Client: What is the target, and where is the site?

Consultant: It is a bacterial DUF4160 domain-containing protein, possibly just one domain of it. The site is mostly helical surface, with a little adjoining strand and loop.

Client: Here is the target sequence: MKSYREGHYRFFLFSREEERMHVHVVSGEGEAKFWLDPDIELARNHKYSGKKLKQIESLVEVNYNELVSAWQQHFKCGSH

And the starting antibody Fv: VH: QVQLVESGGGVVQPGRSLRLSCAASGFTFSDYYMHWVRQAPGKGLEWVALILKNIDVAYYSDSVKGRFTISRDNSKNTLYLQLKSLRPDDTAVYYCVGDKIYGNIRLLDHWGQGTLVTVSS VL: DIQMTQSPSSLSASIGDRVTITCRASRHISTRVNWYQHKPGRAPKLLIYEASRLYAGVPSRFSGSGSGTDFTFTISSLQPEDFATYYCQQYITAPLAFGGGTKVDIK

Modelled complex:
């Protein structure tokens, strides 16, 4: 598990066998999961409003290359 | 026609403040991440700051962090840069830049003509 | 931070010449490189993105190649409007970084 912080949001990268690249974004307001491959796509939302989800998506988008790089470097070293 | 027009540059003394503006037209301003990029005389391009769309989050180069503030007003299609505690090495042409992100691709494809800031005693 | 080392810093060329500019990243950046043209008093223009993709409306005499740390920008047959300064730029991570520039002058 790798985690990153942006303001009050925490980004978690989990590696599971056969699972698509994704990121979990957690705060005191809720939790959301986004797929990173082939494109950014909301997979699951718990408690975030539509407005808040757009804000979170912008954070995921601007950090996309770093998130994918972190996924590929850390999770490919021991597994896919 | 896409257009970015910077204004607010001028000659100021060290330690003073200045506010730059960038008026946007011909594209959906609110869909773009916005940057400032500068070029000091005789030097290359240097990235200065980025403000996100949809959320008030900004990133700064180390050379300006704590002194400069980037902001935007989507209702006016305007990007701003507040420059405080100016130094002679902040002398540069300042460019407003629009950035459309597509996954791992970043297209810094909309540029203004720049506004000159000269900081001298 | 990633440093982009661009060479040469300047060159002189004649109309019709093939011009080659190189850029080296201080670490592996995949294909996350853009190339720009800049003329004094004008806005910089994006020419090439993702190391090798031609931006819309850009003439086909411009091209780019490379992956990892070594990147090349080429003008196949130099035209009068191509005398300018050219920059590479990485976008894999913040802070974004430009190469030092290559001034292409008339011979």
């Amino acid at each position: 598990m790798k985690s990153y912080r942006e303001g009050h949001y925490r980004f978690f990268l989990f590696s599971r066998e056969e699972e698509r690249m994704h990121v979990h974004v957690v705060s005191g307001e809720g939790e959301a999961k986004f797929w990173l491959d082939p494109d950014i796509e909301l997979a699951r939302n718990h408690k975030y409003s539509g407005k808040k989800l757009k804000q979170i998506e912008s954070l995921v988008e601007v950090n996309y290359n770093e998130l994918v790089s972190a996924w590929q470097q850390h999770f490919k070293c021991g597994s896919h | 026609q896409v257009q970015l027009v910077e204004s607010g540059g001028g000659v100021v003394q060290p330690g003073r403040s200045l506010r730059l503006s960038c008026a946007a037209s011909g594209f959906t301003f609110s869909d773009y991440y916005m940057h400032w990029v500068r070029q000091a005389p005789g030097k290359g391009l240097e990235w200065v700051a980025l403000i996100l769309k949809n959320i008030d989050v900004a990133y700064y180069s180390d050379s300006v962090k704590g002194r400069f503030t980037i902001s935007r007003d989507n209702s006016k299609n305007t990007l701003y840069l507040q420059l405080k505690s100016l130094r002679p090495d902040d002398t540069a042409v300042y460019y407003c830049v629009g950035d459309k992100i597509y996954g791992n691709i970043r297209l810094l494809d909309h540029w203004g003509q720049g506004t000159l800031v000269t900081v001298s005693s | 931070d990633i440093q982009m080392t661009q060479s040469p810093s300047s060159l002189s060329a004649s109309i019709g010449d093939r011009v080659t500019i190189t850029c080296r990243a201080s670490r592996h950046i995949s294909t996350r490189v853009n190339w720009y043209q800049h003329k004094p008093g004008r806005a910089p223009k994006l020419l090439i993105y993702e190391a090798s993709r031609l931006y819309a409306g850009v003439p086909s005499r411009f091209s780019g190649s490379g992956s990892g740390t070594d990147f090349t920008f080429t003008i196949s047959s130099l035209q009068p409007e191509d005398f300018a300064t050219y920059y590479c730029q990485q976008y894999i991570t913040a802070p974004l970084a430009f190469g030092g520039g290559t001034k292409v002058d008339i011979k």

Consultant: Numbering runs sequentially along each chain. Residues marked VH or VL are the binder's, and unmarked ones are the target's. The helical part of the site lies between K54 and Q72, with E6, G7 and Y9 alongside. All structures and binding outcomes here come from computation, not measurement. Each round is compared with the running best, initially the starting design.

Client: What does VH Y33K + VL T93N do?

Consultant: It brings a large predicted loss. VH Y33 lies against S58, E61 and V62, hydrogen-bonding to E61 and the S58 backbone, while VL T93 hydrogen-bonds to E66. The variant has no reliable pose. A flexible lysine may replace the ring poorly, but either change could be responsible.

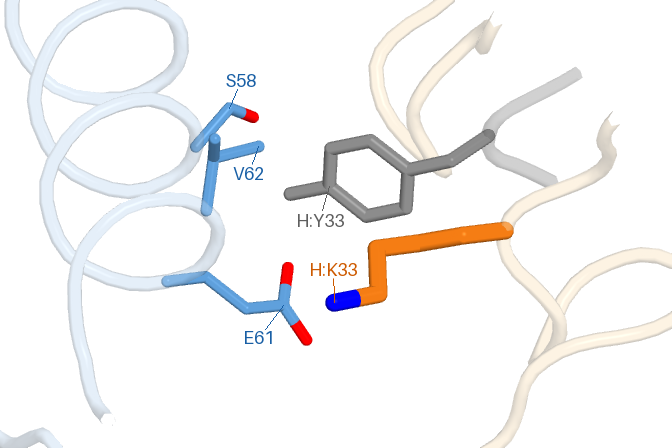
VH Y33K beside S58, E61 and V62, with the old side chain gray, the new one orange and target residues blue. Throughout, dashed lines are the polar contacts of just the one model drawn; only those that persist from model to model count as bonds in the text.

Client: And VH L50S + VH I101V?

Consultant: That pair ranks lower. VH L50 only grazes V62, whereas VH I101 rests on E61 and V62. Both changes remove nonpolar bulk near V62, a plausible cost, though no dependable pose emerges to confirm it.

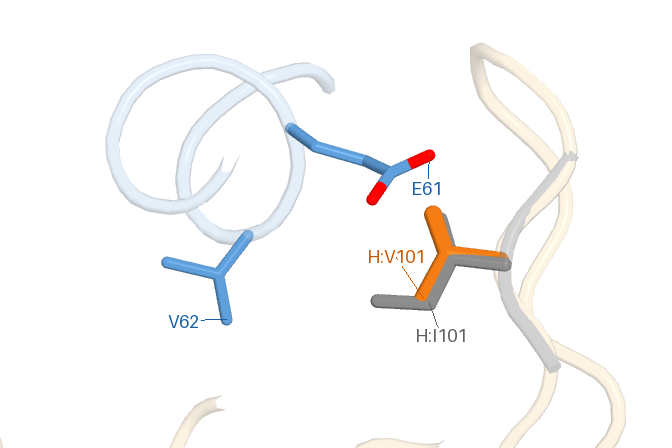
VH I101V with E61 and V62.

Client: What about VH I55P?

Consultant: It is less likely to bind, by the model. The isoleucine in CDR-H2 covers Q55 and L59. Proline has less reach and constrains the backbone, so it may disturb that fit, but the variant's placement is uncertain.

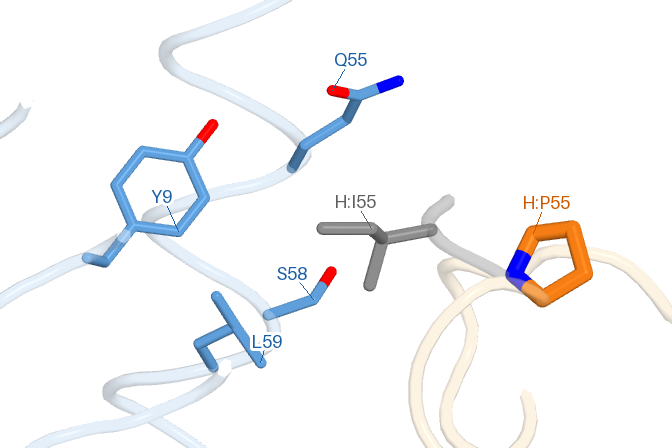
VH I55P laid onto the earlier design's pose, near Y9, Q55, S58 and L59.

Client: How does VH I55F + VH N104I fare?

Consultant: It is a poorer predicted binder. A broad ring replaces the isoleucine on Q55 and L59. VH N104, which leans on Y64 and hydrogen-bonds to N65 through its backbone, becomes branched and nonpolar. Without a trustworthy pose, neither change can be singled out.

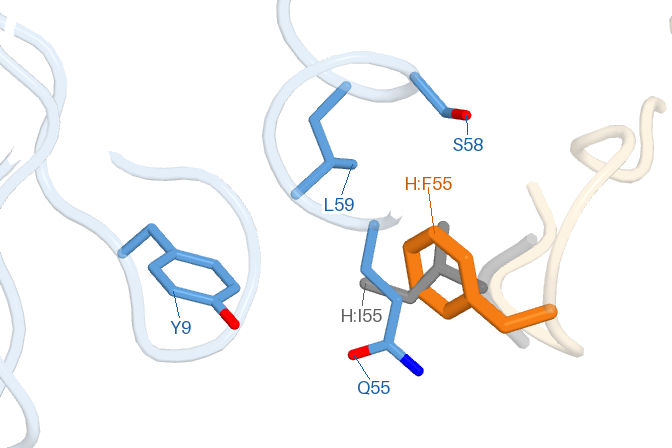
VH I55F near Y9, Q55, S58 and L59.

Client: What happens with VL I92G?

Consultant: The ranking is about level, so the running best stays. Isoleucine and glycine alike merely brush N65 and E66, suggesting that this CDR-L3 side chain contributes little. Elsewhere, VH Y33 stops packing against E61 and VH I101 against V62.

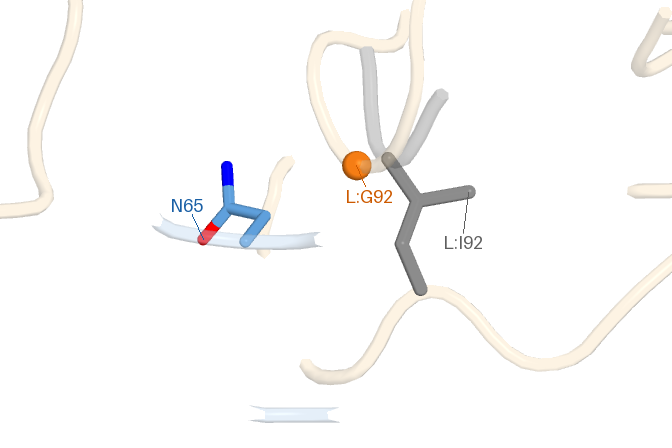
VL I92G next to N65.

Client: And VH N104D?

Consultant: It is computed to be strongly unfavorable. The asparagine sits by Y64 and N65, and the variant finds no convincing pose. Aspartate is nearly the same shape, so I suspect its negative charge, close to the acidic E61 and E66, or the loss of the amide's hydrogen-bond donor.

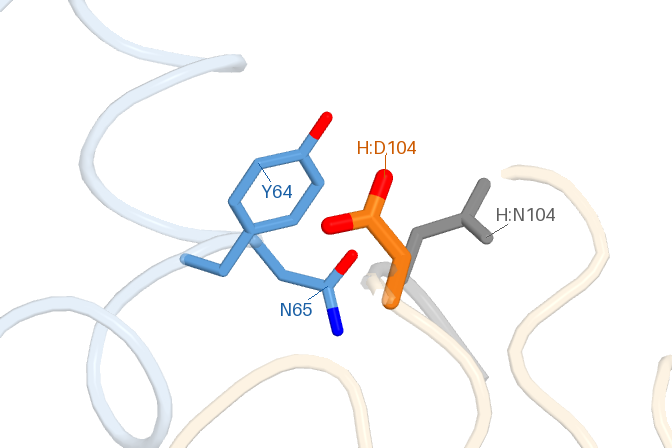
VH N104D laid onto the earlier design's pose, with Y64 and N65.

Client: What comes of VH L52W + VH I55L?

Consultant: The design ranks far lower and cannot be placed with confidence. VH L52 nestles against L59 and V62, where tryptophan may be too bulky. However, the altered branching at VH 55, over Q55 and L59, could also matter.

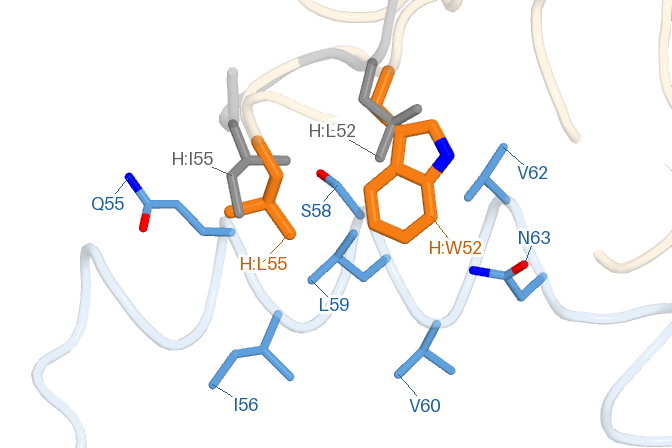
VH L52W + VH I55L laid onto the earlier design's pose, with the main nearby residues Q55, S58, L59 and V62.

Client: How about VH Y59F + VH I101Y?

Consultant: That gives a predicted loss. Phenylalanine lacks the hydroxyl with which VH Y59 hydrogen-bonds to E6, and tyrosine at VH 101 puts a larger group against E61 and V62. Either could hurt, and the pose is too uncertain to say which.

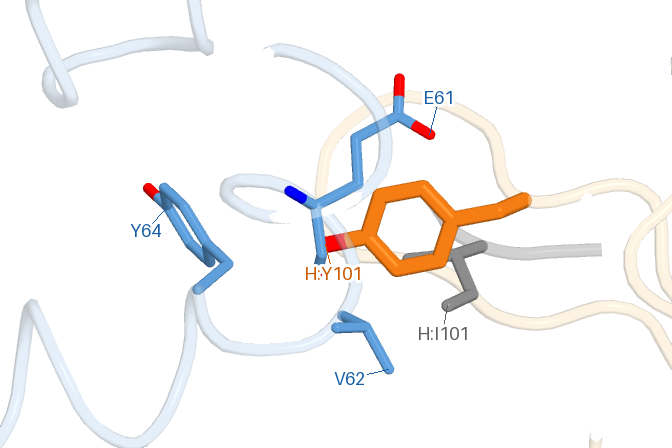
VH I101Y among E61, V62 and Y64.

Client: What does VH Y33F + VL I92L give?

Consultant: Predicted binding hardly moves, and the pair is not kept. VH F33 still lies on S58 and V62 but loses the tyrosine's hydrogen bonds, while VL L92 settles against N65. VH N54 gains contact with K54, and VH Y59 with V62; VH I101 leaves V62, and VL T93 packs less on E66. The hydroxyl seems dispensable, or its loss is offset.

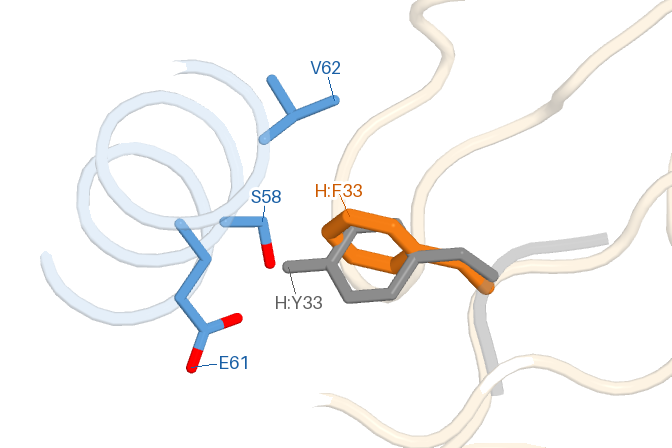
VH Y33F beside S58, E61 and V62.

Client: And VH V57T?

Consultant: It ranks about the same, leaving the running best in place. Threonine has much the shape of valine and touches L59 just as valine does. Its hydroxyl adds no new bond to the target.

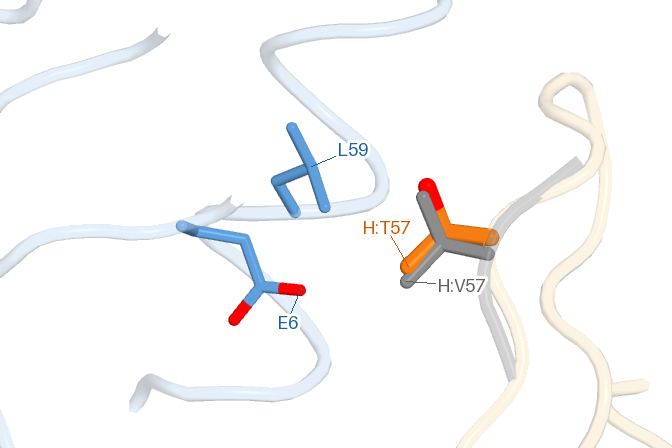
VH V57T with E6 and L59.

Client: What about VH Y33H + VL I92Q?

Consultant: This is a better predicted binder and becomes the running best. VH H33 keeps the packing on S58 and the hydrogen bond to E61. Where isoleucine scarcely reached the target, VL Q92 packs against N65 and E66 and hydrogen-bonds to the N65 backbone, E66 and S69.

Around it, VL R27 forms a salt bridge with E66, VL R32 hydrogen-bonds to S69, and the VL Y91 backbone to N65, though VL T93 loses its bond to E66. An amide, both donor and acceptor, plausibly suits this polar patch, but neither change is isolated.

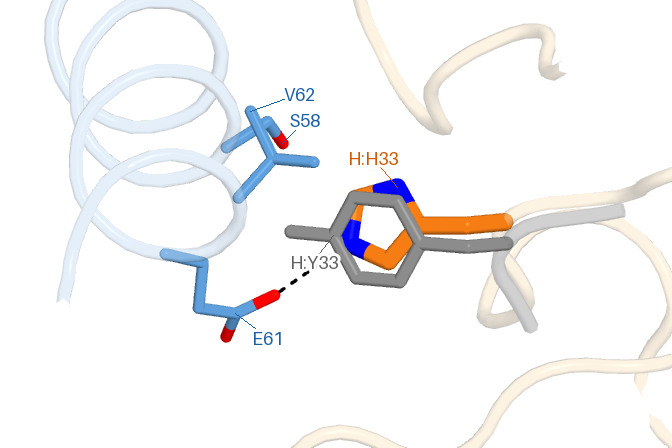
VH Y33H beside S58, E61 and V62.

Client: How does VH D99E do?

Consultant: It yields a predicted gain and is carried forward. Neither aspartate nor the longer glutamate holds a steady contact with the target from this CDR-H3 position, so the contacts do not explain the result.

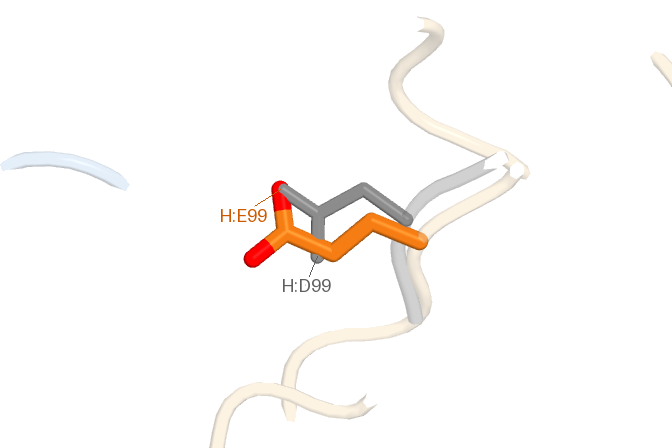
VH D99E, with no target residue close enough to draw.

Client: And VH K53S + VH I55P?

Consultant: The pair is much less likely to bind, by the model. VH K53 makes a salt bridge with E61 and a backbone hydrogen bond to S58, whereas serine only skims S58. VH P55 gives up the hold on Q55 and L59. Between them, VH N54 loses its hydrogen bonds to Q55 and S58.

The VH N104 backbone picks up a bond to N65, but CDR-H2 appears to have loosened. Proline is already unfavorable alone in the earlier round, so the serine's share is unclear.

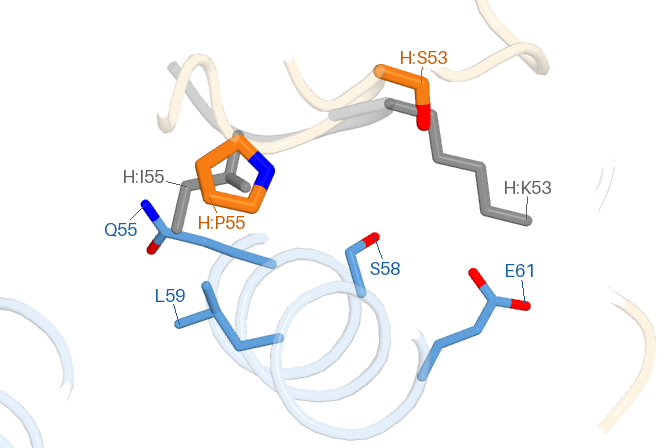
VH K53S + VH I55P with Q55, S58, L59 and E61.

Client: What does VL P95R do?

Consultant: It ranks higher and joins the running best. Neither residue has a lasting target contact. Yet VL A94 now meets V62, VH L52 meets S58, and the VH N104 backbone bonds to N65, while VL Q92 lets go of E66. Replacing proline may allow CDR-L3 to settle differently.

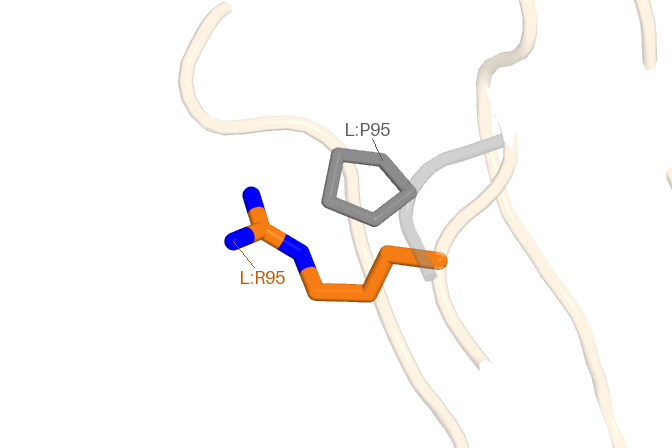
VL P95R, with no target residue close enough to draw.

Client: What about VH R106M?

Consultant: It is computed to be unfavorable. The arginine only just reaches V62, and methionine makes no stable contact. VH Y59 also slips off V62, and VH N104 loses its backbone bond to N65. The arginine may support CDR-H3 or complement the site's acidic residues from a distance.

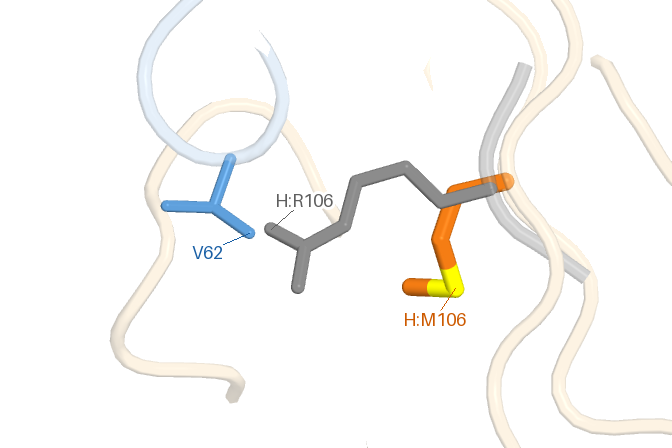
VH R106M near V62.

Client: And VH V57H + VL S30Y?

Consultant: The design is more likely to bind, by the model, and both changes are kept. VH H57 retains valine's contact with L59 and also reaches E6, packing against it and hydrogen-bonding. In CDR-L1, VL Y30 lies on S69, where serine had no steady contact. The longer side chains seem to widen the interface, though the credit cannot be divided.

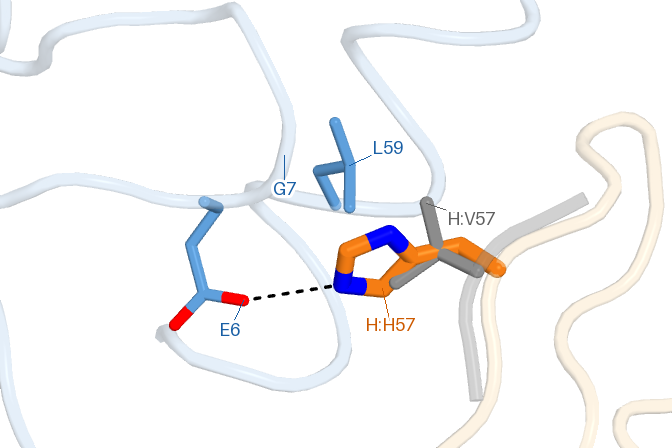
VH V57H with E6, G7 and L59.

Client: How does VH L52V fare?

Consultant: There is no clear predicted difference, so leucine stays. Valine covers the same S58, L59 and V62. VH L50 moves against V62, perhaps compensating for the smaller side chain. VL R32 gains hydrogen bonds to S69 and the N65 backbone, while VL Q92 loses its own to that backbone.

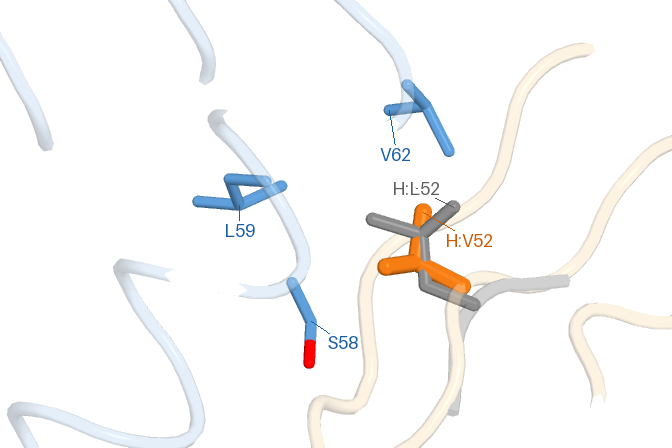
VH L52V against S58, L59 and V62.

Client: Which design is best overall?

Consultant: The one carrying VH Y33H + VH V57H + VH D99E + VL S30Y + VL I92Q + VL P95R. It is a far better predicted binder than the start, and its interface is modelled with confidence.

Its sequence is: VH: QVQLVESGGGVVQPGRSLRLSCAASGFTFSDYHMHWVRQAPGKGLEWVALILKNIDHAYYSDSVKGRFTISRDNSKNTLYLQLKSLRPDDTAVYYCVGEKIYGNIRLLDHWGQGTLVTVSS VL: DIQMTQSPSSLSASIGDRVTITCRASRHIYTRVNWYQHKPGRAPKLLIYEASRLYAGVPSRFSGSGSGTDFTFTISSLQPEDFATYYCQQYQTARLAFGGGTKVDIK

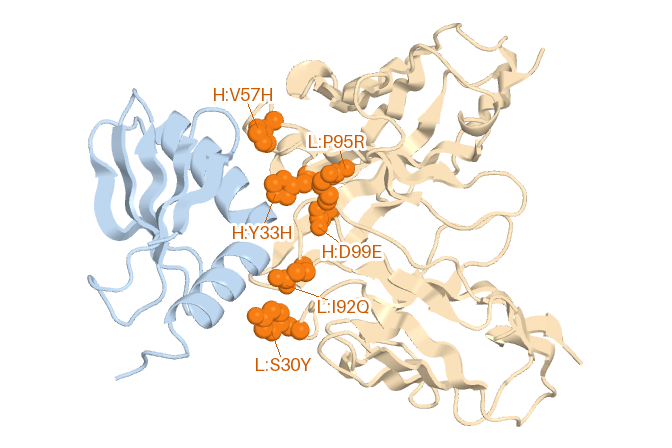
The whole final complex, with the target pale blue, the binder pale orange and side chains that differ from the start as orange spheres.

Client: So what does this target want from a binder?

Consultant: The predictions favor medium-sized nonpolar side chains over L59 and V62: leucine or valine at VH 52, and isoleucine at VH 55 and VH 101. Around them they favor polar partners. VH H33 and the positively charged VH K53 engage E61, VH N54 bonds to Q55 and S58, and VH H57 and VH Y59 hydrogen-bond to E6.

Along Y64 to S69, they favor neutral amides at VH 104 and VL 92, with VL R32 at N65 and the VL Y30 ring on S69. They also prefer VH E99, VL R95 and VH R106, despite little or no direct contact.

The clearest things to avoid are proline at VH 55, aspartate at VH 104 and methionine at VH 106. Bulky aromatics at VH 52, 55 or 101, lysine at VH 33, and loss of the VH K53 salt bridge or VH Y59 hydroxyl are also suspect, but those predicted losses all come from paired changes.